Researcher: The target is UPF0102 protein SAMN02910264_00452 from Eubacteriales: MTNRKTLKQFIGDSGEEASVKMLESEGYKILRRNYAIHNVGEIDIIAEKDGEIHICEVRTRLNIGPYPDSTESVTRSKRNKVVRTAEFFVAENNLYDKNLVFEVVRVTHDKQGNIRRIDCVPF

The starting nanobody, numbered sequentially along its chain, is: QVQLVESGGGLVQPGGSLRLSCAASGSIVSDNRFGWYRQAPGKQRELVAHISIIDSTKYADSVKGRFTISRDNAKNTVYLQMNSLKPEDTAVYYCNERRPRFGGGGVLPPNGGDSWGQGTQVTVSS

Computed backbone of the complex, before any changes:
């Protein structure tokens, strides 16, 4: 579902900052940002909602038409890296009994860098 | 359809050993997180051991040093080696698989991507 928050609440924000604000407005609790494991991978945002752990990748794109590029998917290689990286977080934080949900947060901006839209799309 | 079939339970004297097996079909053991849980009569189900896809393990304090979780990817099977068994280990033991899910749109995914076996009884007689 697209959240149609006003652009004013994201003025001056990076894509990641806007993503955090959007997730918090949707009831997510942010657990970690920019989590990285050397030679394994990295995760932009880790959040919790309703007892599940959400592993979020932030992707930024230019608003150049009515067709968000929903056909571009996370590569299998990137998916594998993110999954493995998330399992390190699980081990560090004793979250073995929690389900993991992987998501992409899509940030769309105009040519001036203003954020026009932010939504979650399939990973 | 994922199916988990536990085996290896039985009756054993205190101090004895058992090895439980969880044979998986419809999923790949190396790709998923697995756990053993147990439930004694009148008690809530409790974690015994977990193993992740990176082979990180976690054990309940009551079984540390006595139980070992492992996997055999060639046989697509997860094991629980139980040594130095005590009467308080008596319970039904369940295998659990948790699969990562790939969602989006801010909508909570449906029920967790996990599967459970039907359980195997372990009885440690005094």
């Amino acid at each position: 579902m697209t959240n149609r928050k006003t652009l004013k609440q994201f003025i001056g924000d990076s894509g990641e900052e806007a993503s955090v604000k959007m997730l918090e407005s949707e009831g997510y609790k942010i657990l970690r940002r920019n989590y990285a494991i050397h030679n394994v991978g990295e995760i932009d945002i880790i959040a919790e909602k309703d007892g599940e752990i959400h592993i979020c990748e932030v992707r930024t794109r230019l608003n150049i038409g009515p067709y968000p590029d929903s056909t571009e998917s996370v590569t299998r290689s990137k998916r594998n890296k993110v999954v493995r990286t998330a399992e390190f977080f699980v081990a560090e934080n004793n979250l073995y009994d929690k389900n993991l949900v992987f998501e992409v947060v899509r940030v769309t901006h105009d040519k001036q860098g203003n954020i026009r839209r932010i939504d979650c799309v399939p990973f | 359809q994922v199916q988990l079939v536990e085996s290896g339970g039985g009756l054993v004297q205190p101090g004895g050993s058992l090895r439980l097996s969880c044979a998986a079909s419809g999923s790949i053991v190396s790709d998923n997180r697995f756990g053993w849980y147990r439930q004694a009569p009148g008690k809530q189900r409790e974690l015994v051991a977990h193993i992740s896809i990176i082979d990180s393990t976690k054990y309940a304090d009551s079984v540390k040093g006595r139980f070992t979780i492992s996997r055999d990817n060639a046989k697509n099977t997860v094991y629980l080696q139980m040594n130095s068994l005590k009467p308080e280990d008596t319970a039904v033991y369940y295998c659990n698989e948790r699969r990562p899910r790939f969602g989006g749109g801010g909508v909570l995914p449906p029920n967790g991507g996990d599967s459970w076996g039907q359980g195997t009884q372990v009885t440690v007689s005094s």

Modeller: All structures and binding outcomes here are computed predictions rather than measurements.

Researcher: Take G to Y at position 104 and G to V at position 106, in the binder's CDR3. This variant and the start bind about equally: true or false?

Modeller: True, as predicted, so the start remains the working design. Glycine 104 grazes target E103, V121 and P122, and tyrosine only brushes P122. Neither residue at 106 makes lasting contact, so the added bulk seems to go unused.

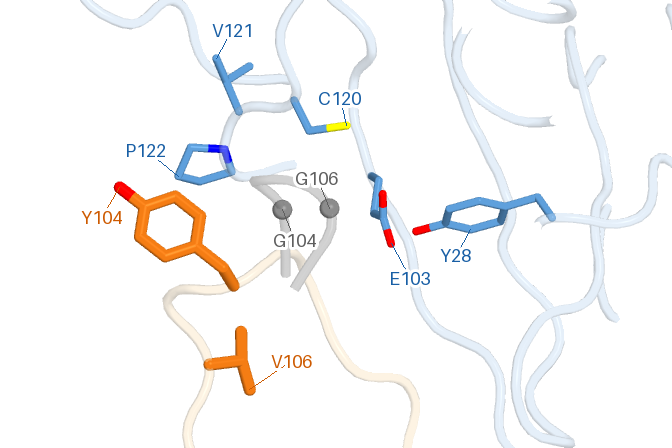
G to Y at position 104 and G to V at position 106 near target E103 and P122, with old side chains gray, new orange and target residues blue. Throughout, dashed lines are the polar contacts of just the one model drawn; the text counts only contacts that most of the models share.

Researcher: R to S at position 98 and R to L at position 101, in CDR3: keep or toss?

Modeller: Toss; predicted binding is far worse, with no reliable placement. Binder R98 hydrogen-bonds to the target's D97 backbone and N99, while binder R101 forms a salt bridge with target E52. Serine lacks the reach and leucine the charge, so either loss could matter.

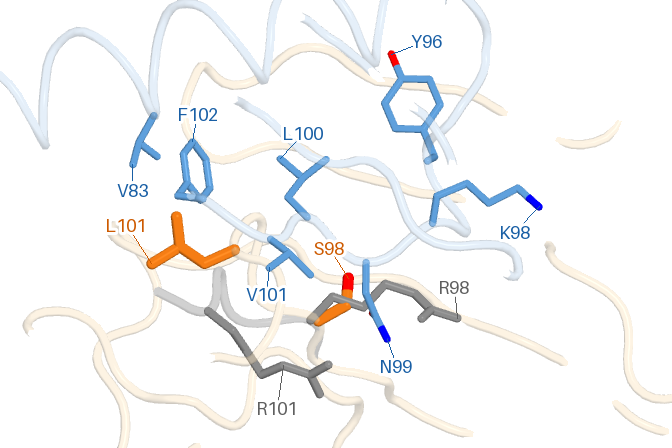
R to S at position 98 and R to L at position 101, overlaid on the earlier pose near target N99 and F102.

Researcher: What's the verdict on R to E at position 33, in CDR1, and S to D at position 56, in CDR2?

Modeller: Unfavourable, with much weaker predicted binding and an uncertain pose. Binder R33 pairs with target E87 and hydrogen-bonds to the target backbone at Y96 and K98; binder S56 also bonds to Y96. Glutamate would probably repel E87, though the aspartate may contribute.

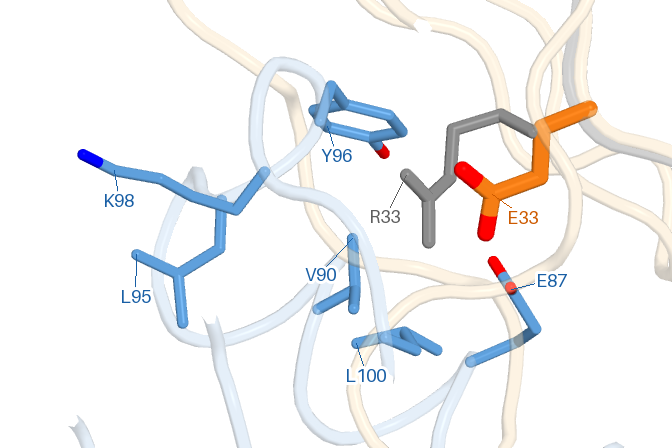
R to E at position 33, overlaid on the earlier pose near target E87, Y96 and K98.

Researcher: H to K at position 50, in CDR2, with G to M at position 106 leaves binding about equal. True or false?

Modeller: False; modelled binding is far worse, and no dependable pose emerges. Binder H50 rests against target Y96 and hydrogen-bonds to its backbone, a fit flexible lysine may not reproduce. Position 106 has no steady contact to lose, making lysine the likelier cause.

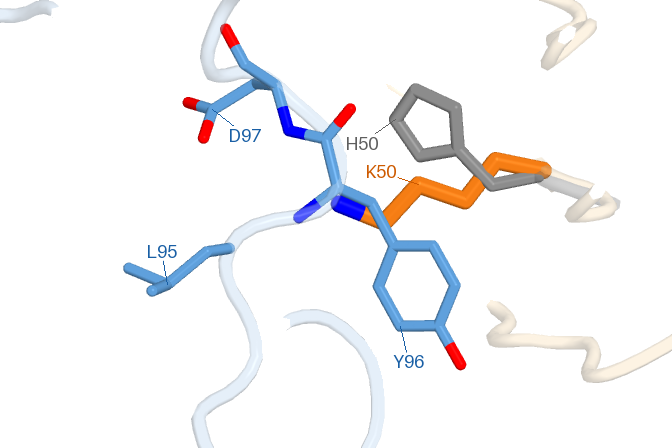
H to K at position 50, overlaid on the earlier pose near target L95, Y96 and D97.

Researcher: P to N at position 100 and F to Y at position 102, in CDR3: keep or toss?

Modeller: Either. Expected binding is about the same, and the working design stays. Asparagine touches target F102 as proline does, and tyrosine keeps phenylalanine's place against target R79, V83, F102 and F123. That patch apparently accepts either aromatic ring.

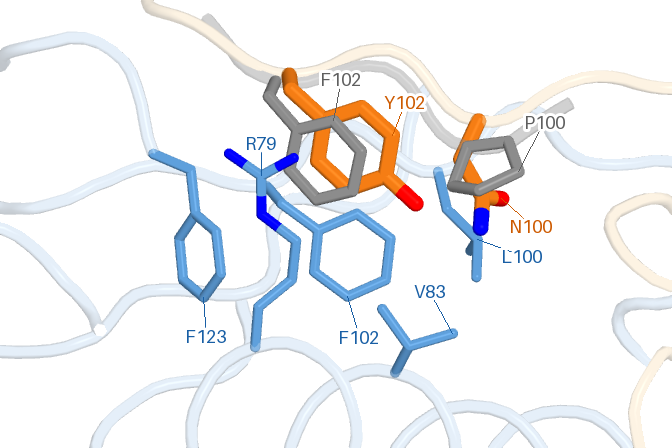
P to N at position 100 and F to Y at position 102, with target R79, V83, F102 and F123.

Researcher: What's the verdict on K to Y at position 58, in CDR2, and N to G at position 111, in CDR3?

Modeller: Favourable: predicted binding improves, and this becomes the working design. Tyrosine gives up lysine's hydrogen bond to target N94 but still lies against target Y96, which binder L47 now also meets. Position 111 goes from no stable contact to brushing target E52. Pairing aromatic rings may help, as may a more flexible loop; their effects aren't separated.

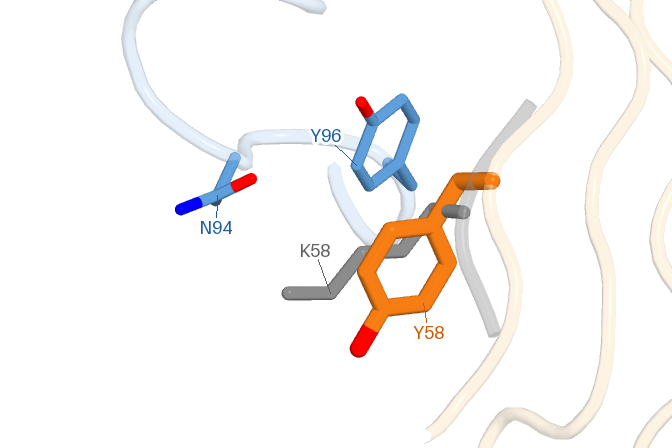
K to Y at position 58, beside target N94 and Y96.

Researcher: In CDR3, G to K at position 103, G to P at position 105 and G to Y at position 106 leave binding about equal. True or false?

Modeller: False; the variant is predicted to bind worse. Lysine keeps glycine's backbone bond to target F102 and adds a salt bridge to target E103. Positions 105 and 106, previously almost unengaged, both reach target V74 and other residues. However, binder F102 loses target F123, and binder R98 loses its bond to the target's Y96 backbone. Rearranging the loop may cost more than the new contacts repay.

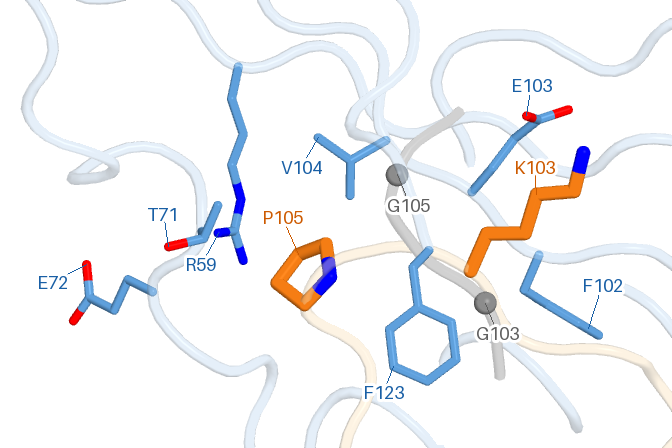
G to K at position 103 and G to P at position 105 near target T71 and E103, with the old binder overlaid on the new pose.

Researcher: R to L at position 33 and T to I at position 57, in CDR2: keep or toss?

Modeller: Toss; computed binding falls sharply, leaving the pose uncertain. Leucine can supply neither arginine's salt bridge to target E87 nor its hydrogen bonds to the target backbone. Binder T57 has no lasting contact, so suspicion falls on position 33.

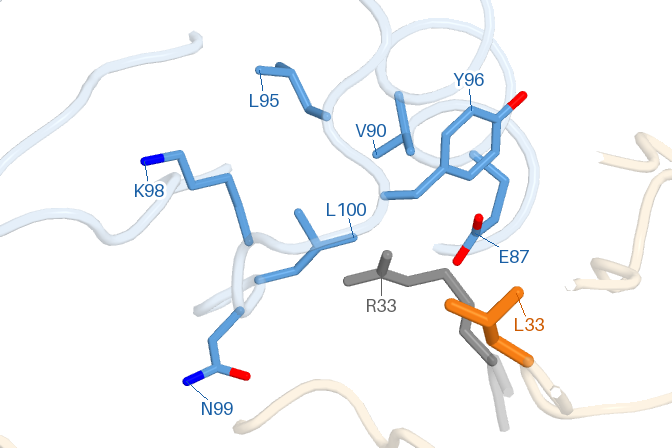
R to L at position 33, with target E87, Y96 and K98.

Researcher: What's the verdict on R to K at position 98, L to G at position 108 and G to S at position 113, all in CDR3?

Modeller: Neutral. Predicted binding hardly changes, so the working design stands. Lysine stays against target D97 without arginine's hydrogen bonds, suggesting a long, positive side chain suffices here. Glycine loses leucine's contact with target V101, and position 113 still skims target N99. A new hydrogen bond from binder D114 to N99 may compensate.

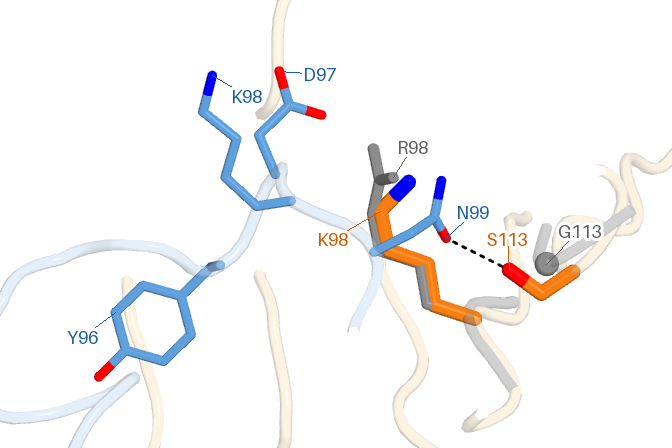
R to K at position 98 and G to S at position 113, near target D97 and N99.

Researcher: R to S at position 33, Y to N at position 58 and G to F at position 104 leave binding about equal. True or false?

Modeller: False; expected binding is much worse, without a trustworthy pose. Serine is uncharged and probably too short to bridge target E87 and the backbone as arginine does. Asparagine removes the ring against target Y96, and phenylalanine adds bulk where glycine only grazes the target. Any could contribute.

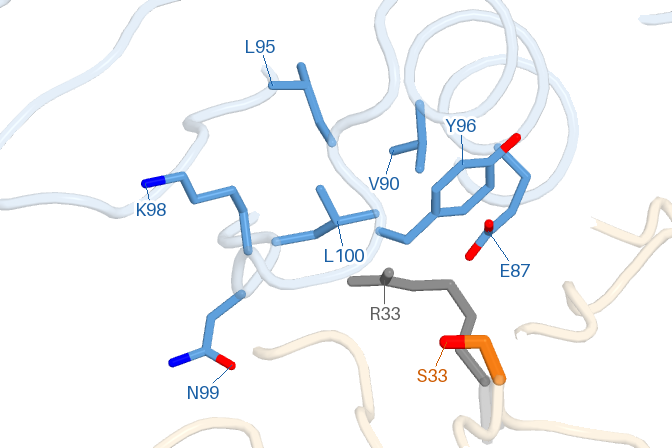
R to S at position 33, with target E87, Y96 and K98.

Researcher: R to Q at position 33 and G to E at position 105: keep or toss?

Modeller: Toss; predicted binding worsens greatly, and placement is unreliable. Glutamine can donate hydrogen bonds but cannot form arginine's salt bridge with target E87, so polarity alone may be insufficient. Glutamate could also hurt where glycine skims target C120 through P122.

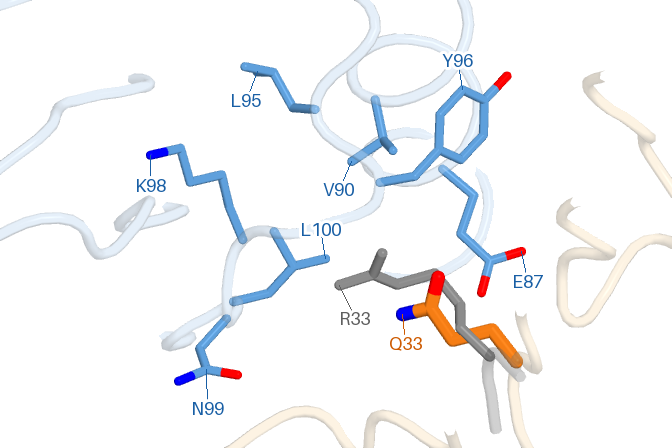
R to Q at position 33, with target E87, Y96 and K98.

Researcher: What's the verdict on D to G at position 55, S to I at position 56 and G to R at position 106?

Modeller: Favourable: modelled binding improves, and all three enter the working design. In CDR2, serine merely brushes target A91, whereas isoleucine settles against target F88, a good hydrophobic match. Arginine gives the previously unengaged position 106 a salt bridge to target E26. Position 55 makes no steady contact either way. Both new interactions plausibly help, but neither is isolated.

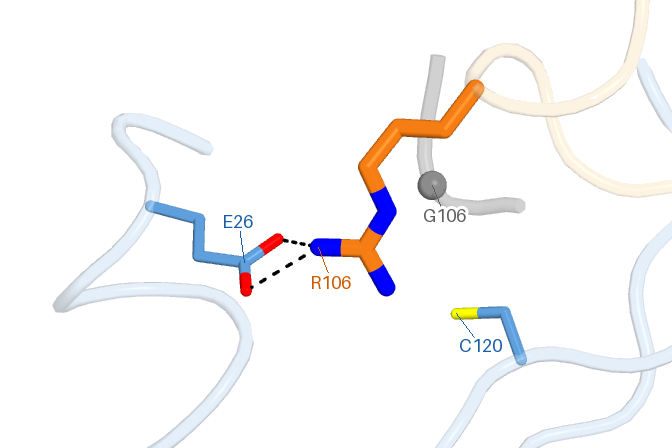
G to R at position 106 near target E26 and C120, with the old binder overlaid on the new pose.

Researcher: R to L at position 33 with R to K at position 98 binds about as well as this working design. True or false?

Modeller: False; predicted binding is far worse. Leucine scarcely reaches target E87, losing the salt bridge and the bonds to the target backbone at L95, Y96 and K98. Lysine still touches target D97 and N99, without arginine's hydrogen bonds. Binder S52, I53 and I54 gain hydrogen bonds to E87, apparently too little to compensate.

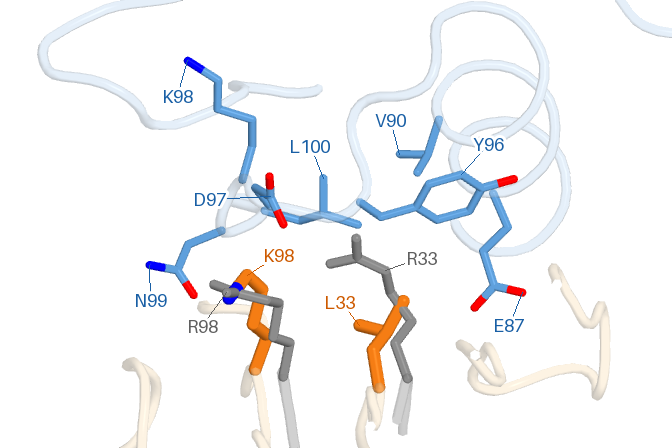
R to L at position 33 and R to K at position 98, with target E87, D97 and N99.

Researcher: I to N at position 28, in CDR1, with R to L at position 33 and R to K at position 98: keep or toss?

Modeller: Toss; computed binding is far below the working design's. Neither residue at 28 engages the target, leucine has no lasting contact, and lysine rests on target D97 and K98. Both arginines' hydrogen bonds are again missing, the likely cause.

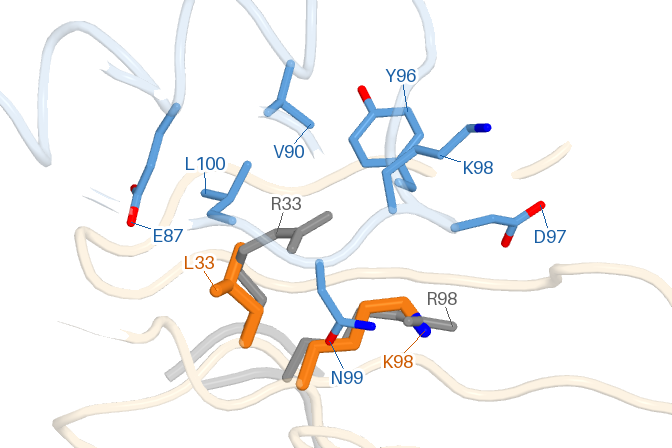
R to L at position 33 and R to K at position 98, with target E87, D97 and K98.

Researcher: What's the verdict on R to L at position 33, F to M at position 34 and R to K at position 98?

Modeller: Unfavourable, with far weaker predicted binding. Leucine now meets target L100 and lysine touches target D97, while position 34, in CDR1, stays unengaged. A hydrophobic contact seems a poor replacement for binder R33's polar network.

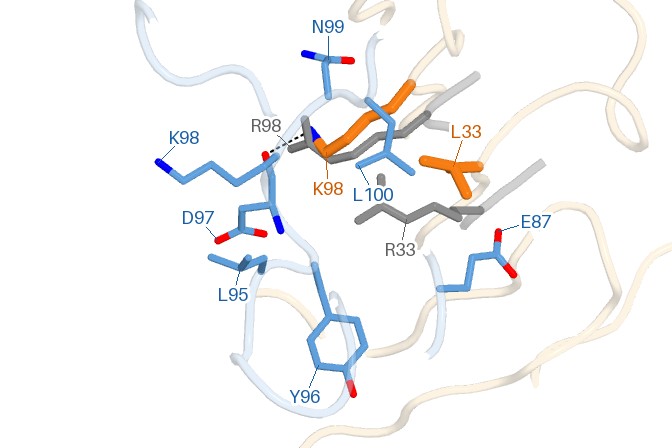
R to L at position 33 and R to K at position 98, with target E87, D97 and L100.

Researcher: I to N at position 28 and T to I at position 57 leave binding about equal. True or false?

Modeller: True, by prediction, and the working design stays. Neither position holds a target contact before or after. This strengthens the inference that losing binder R33 drives the earlier drops involving these substitutions.

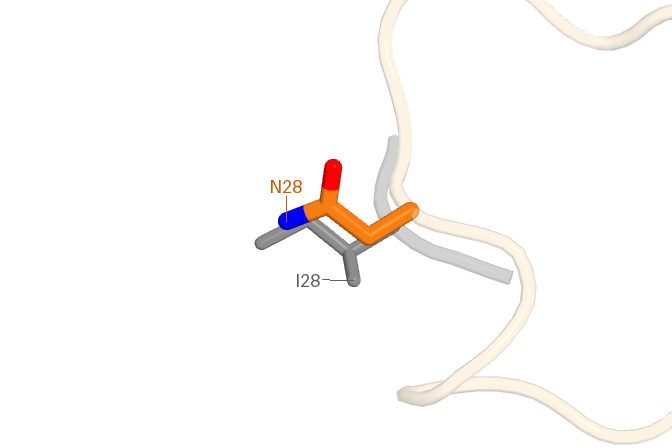
I to N at position 28, with no target residue close enough to draw.

Researcher: Which design is best overall?

Modeller: Predicted binding is best with D to G at position 55, S to I at position 56, K to Y at position 58, G to R at position 106 and N to G at position 111: QVQLVESGGGLVQPGGSLRLSCAASGSIVSDNRFGWYRQAPGKQRELVAHISIIGITYYADSVKGRFTISRDNAKNTVYLQMNSLKPEDTAVYYCNERRPRFGGGRVLPPGGGDSWGQGTQVTVSS

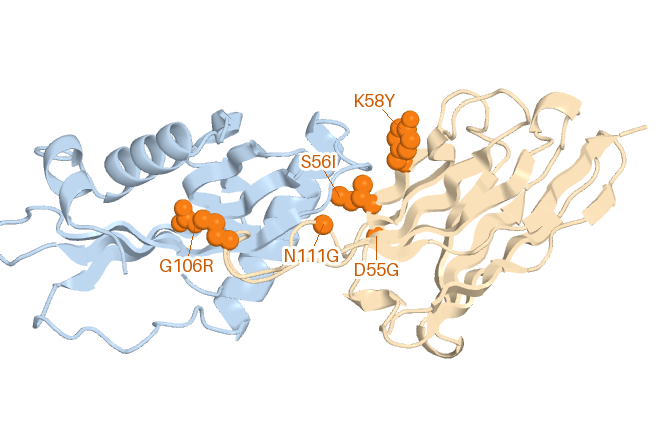
The whole final complex, with the target pale blue, the binder pale orange and side chains differing from the start as orange spheres.

Researcher: What does this target want from a binder?

Modeller: The predictions favour arginine at binder position 33, linking target E87 to the backbone around target Y96. Every variant replacing it fares far worse, although each carries other substitutions. They also favour positive side chains facing other target acids: arginine or lysine at 98 by D97, arginine at 101 by E52, and arginine at 106 by E26.

For packing, they favour binder H50 and Y58 against target Y96, isoleucines at 54 and 56 against target F88, and phenylalanine or tyrosine at 102 against target V83, F102 and F123. Binder R101 and G103 add backbone hydrogen bonds to target F102.

The predictions argue against acidic or uncharged replacements at binder position 33, lysine at 50, removing the charges at 98 and 101 together, and replacing the glycines at 103, 105 and 106 all at once with bulky or rigid residues, even when that adds contacts.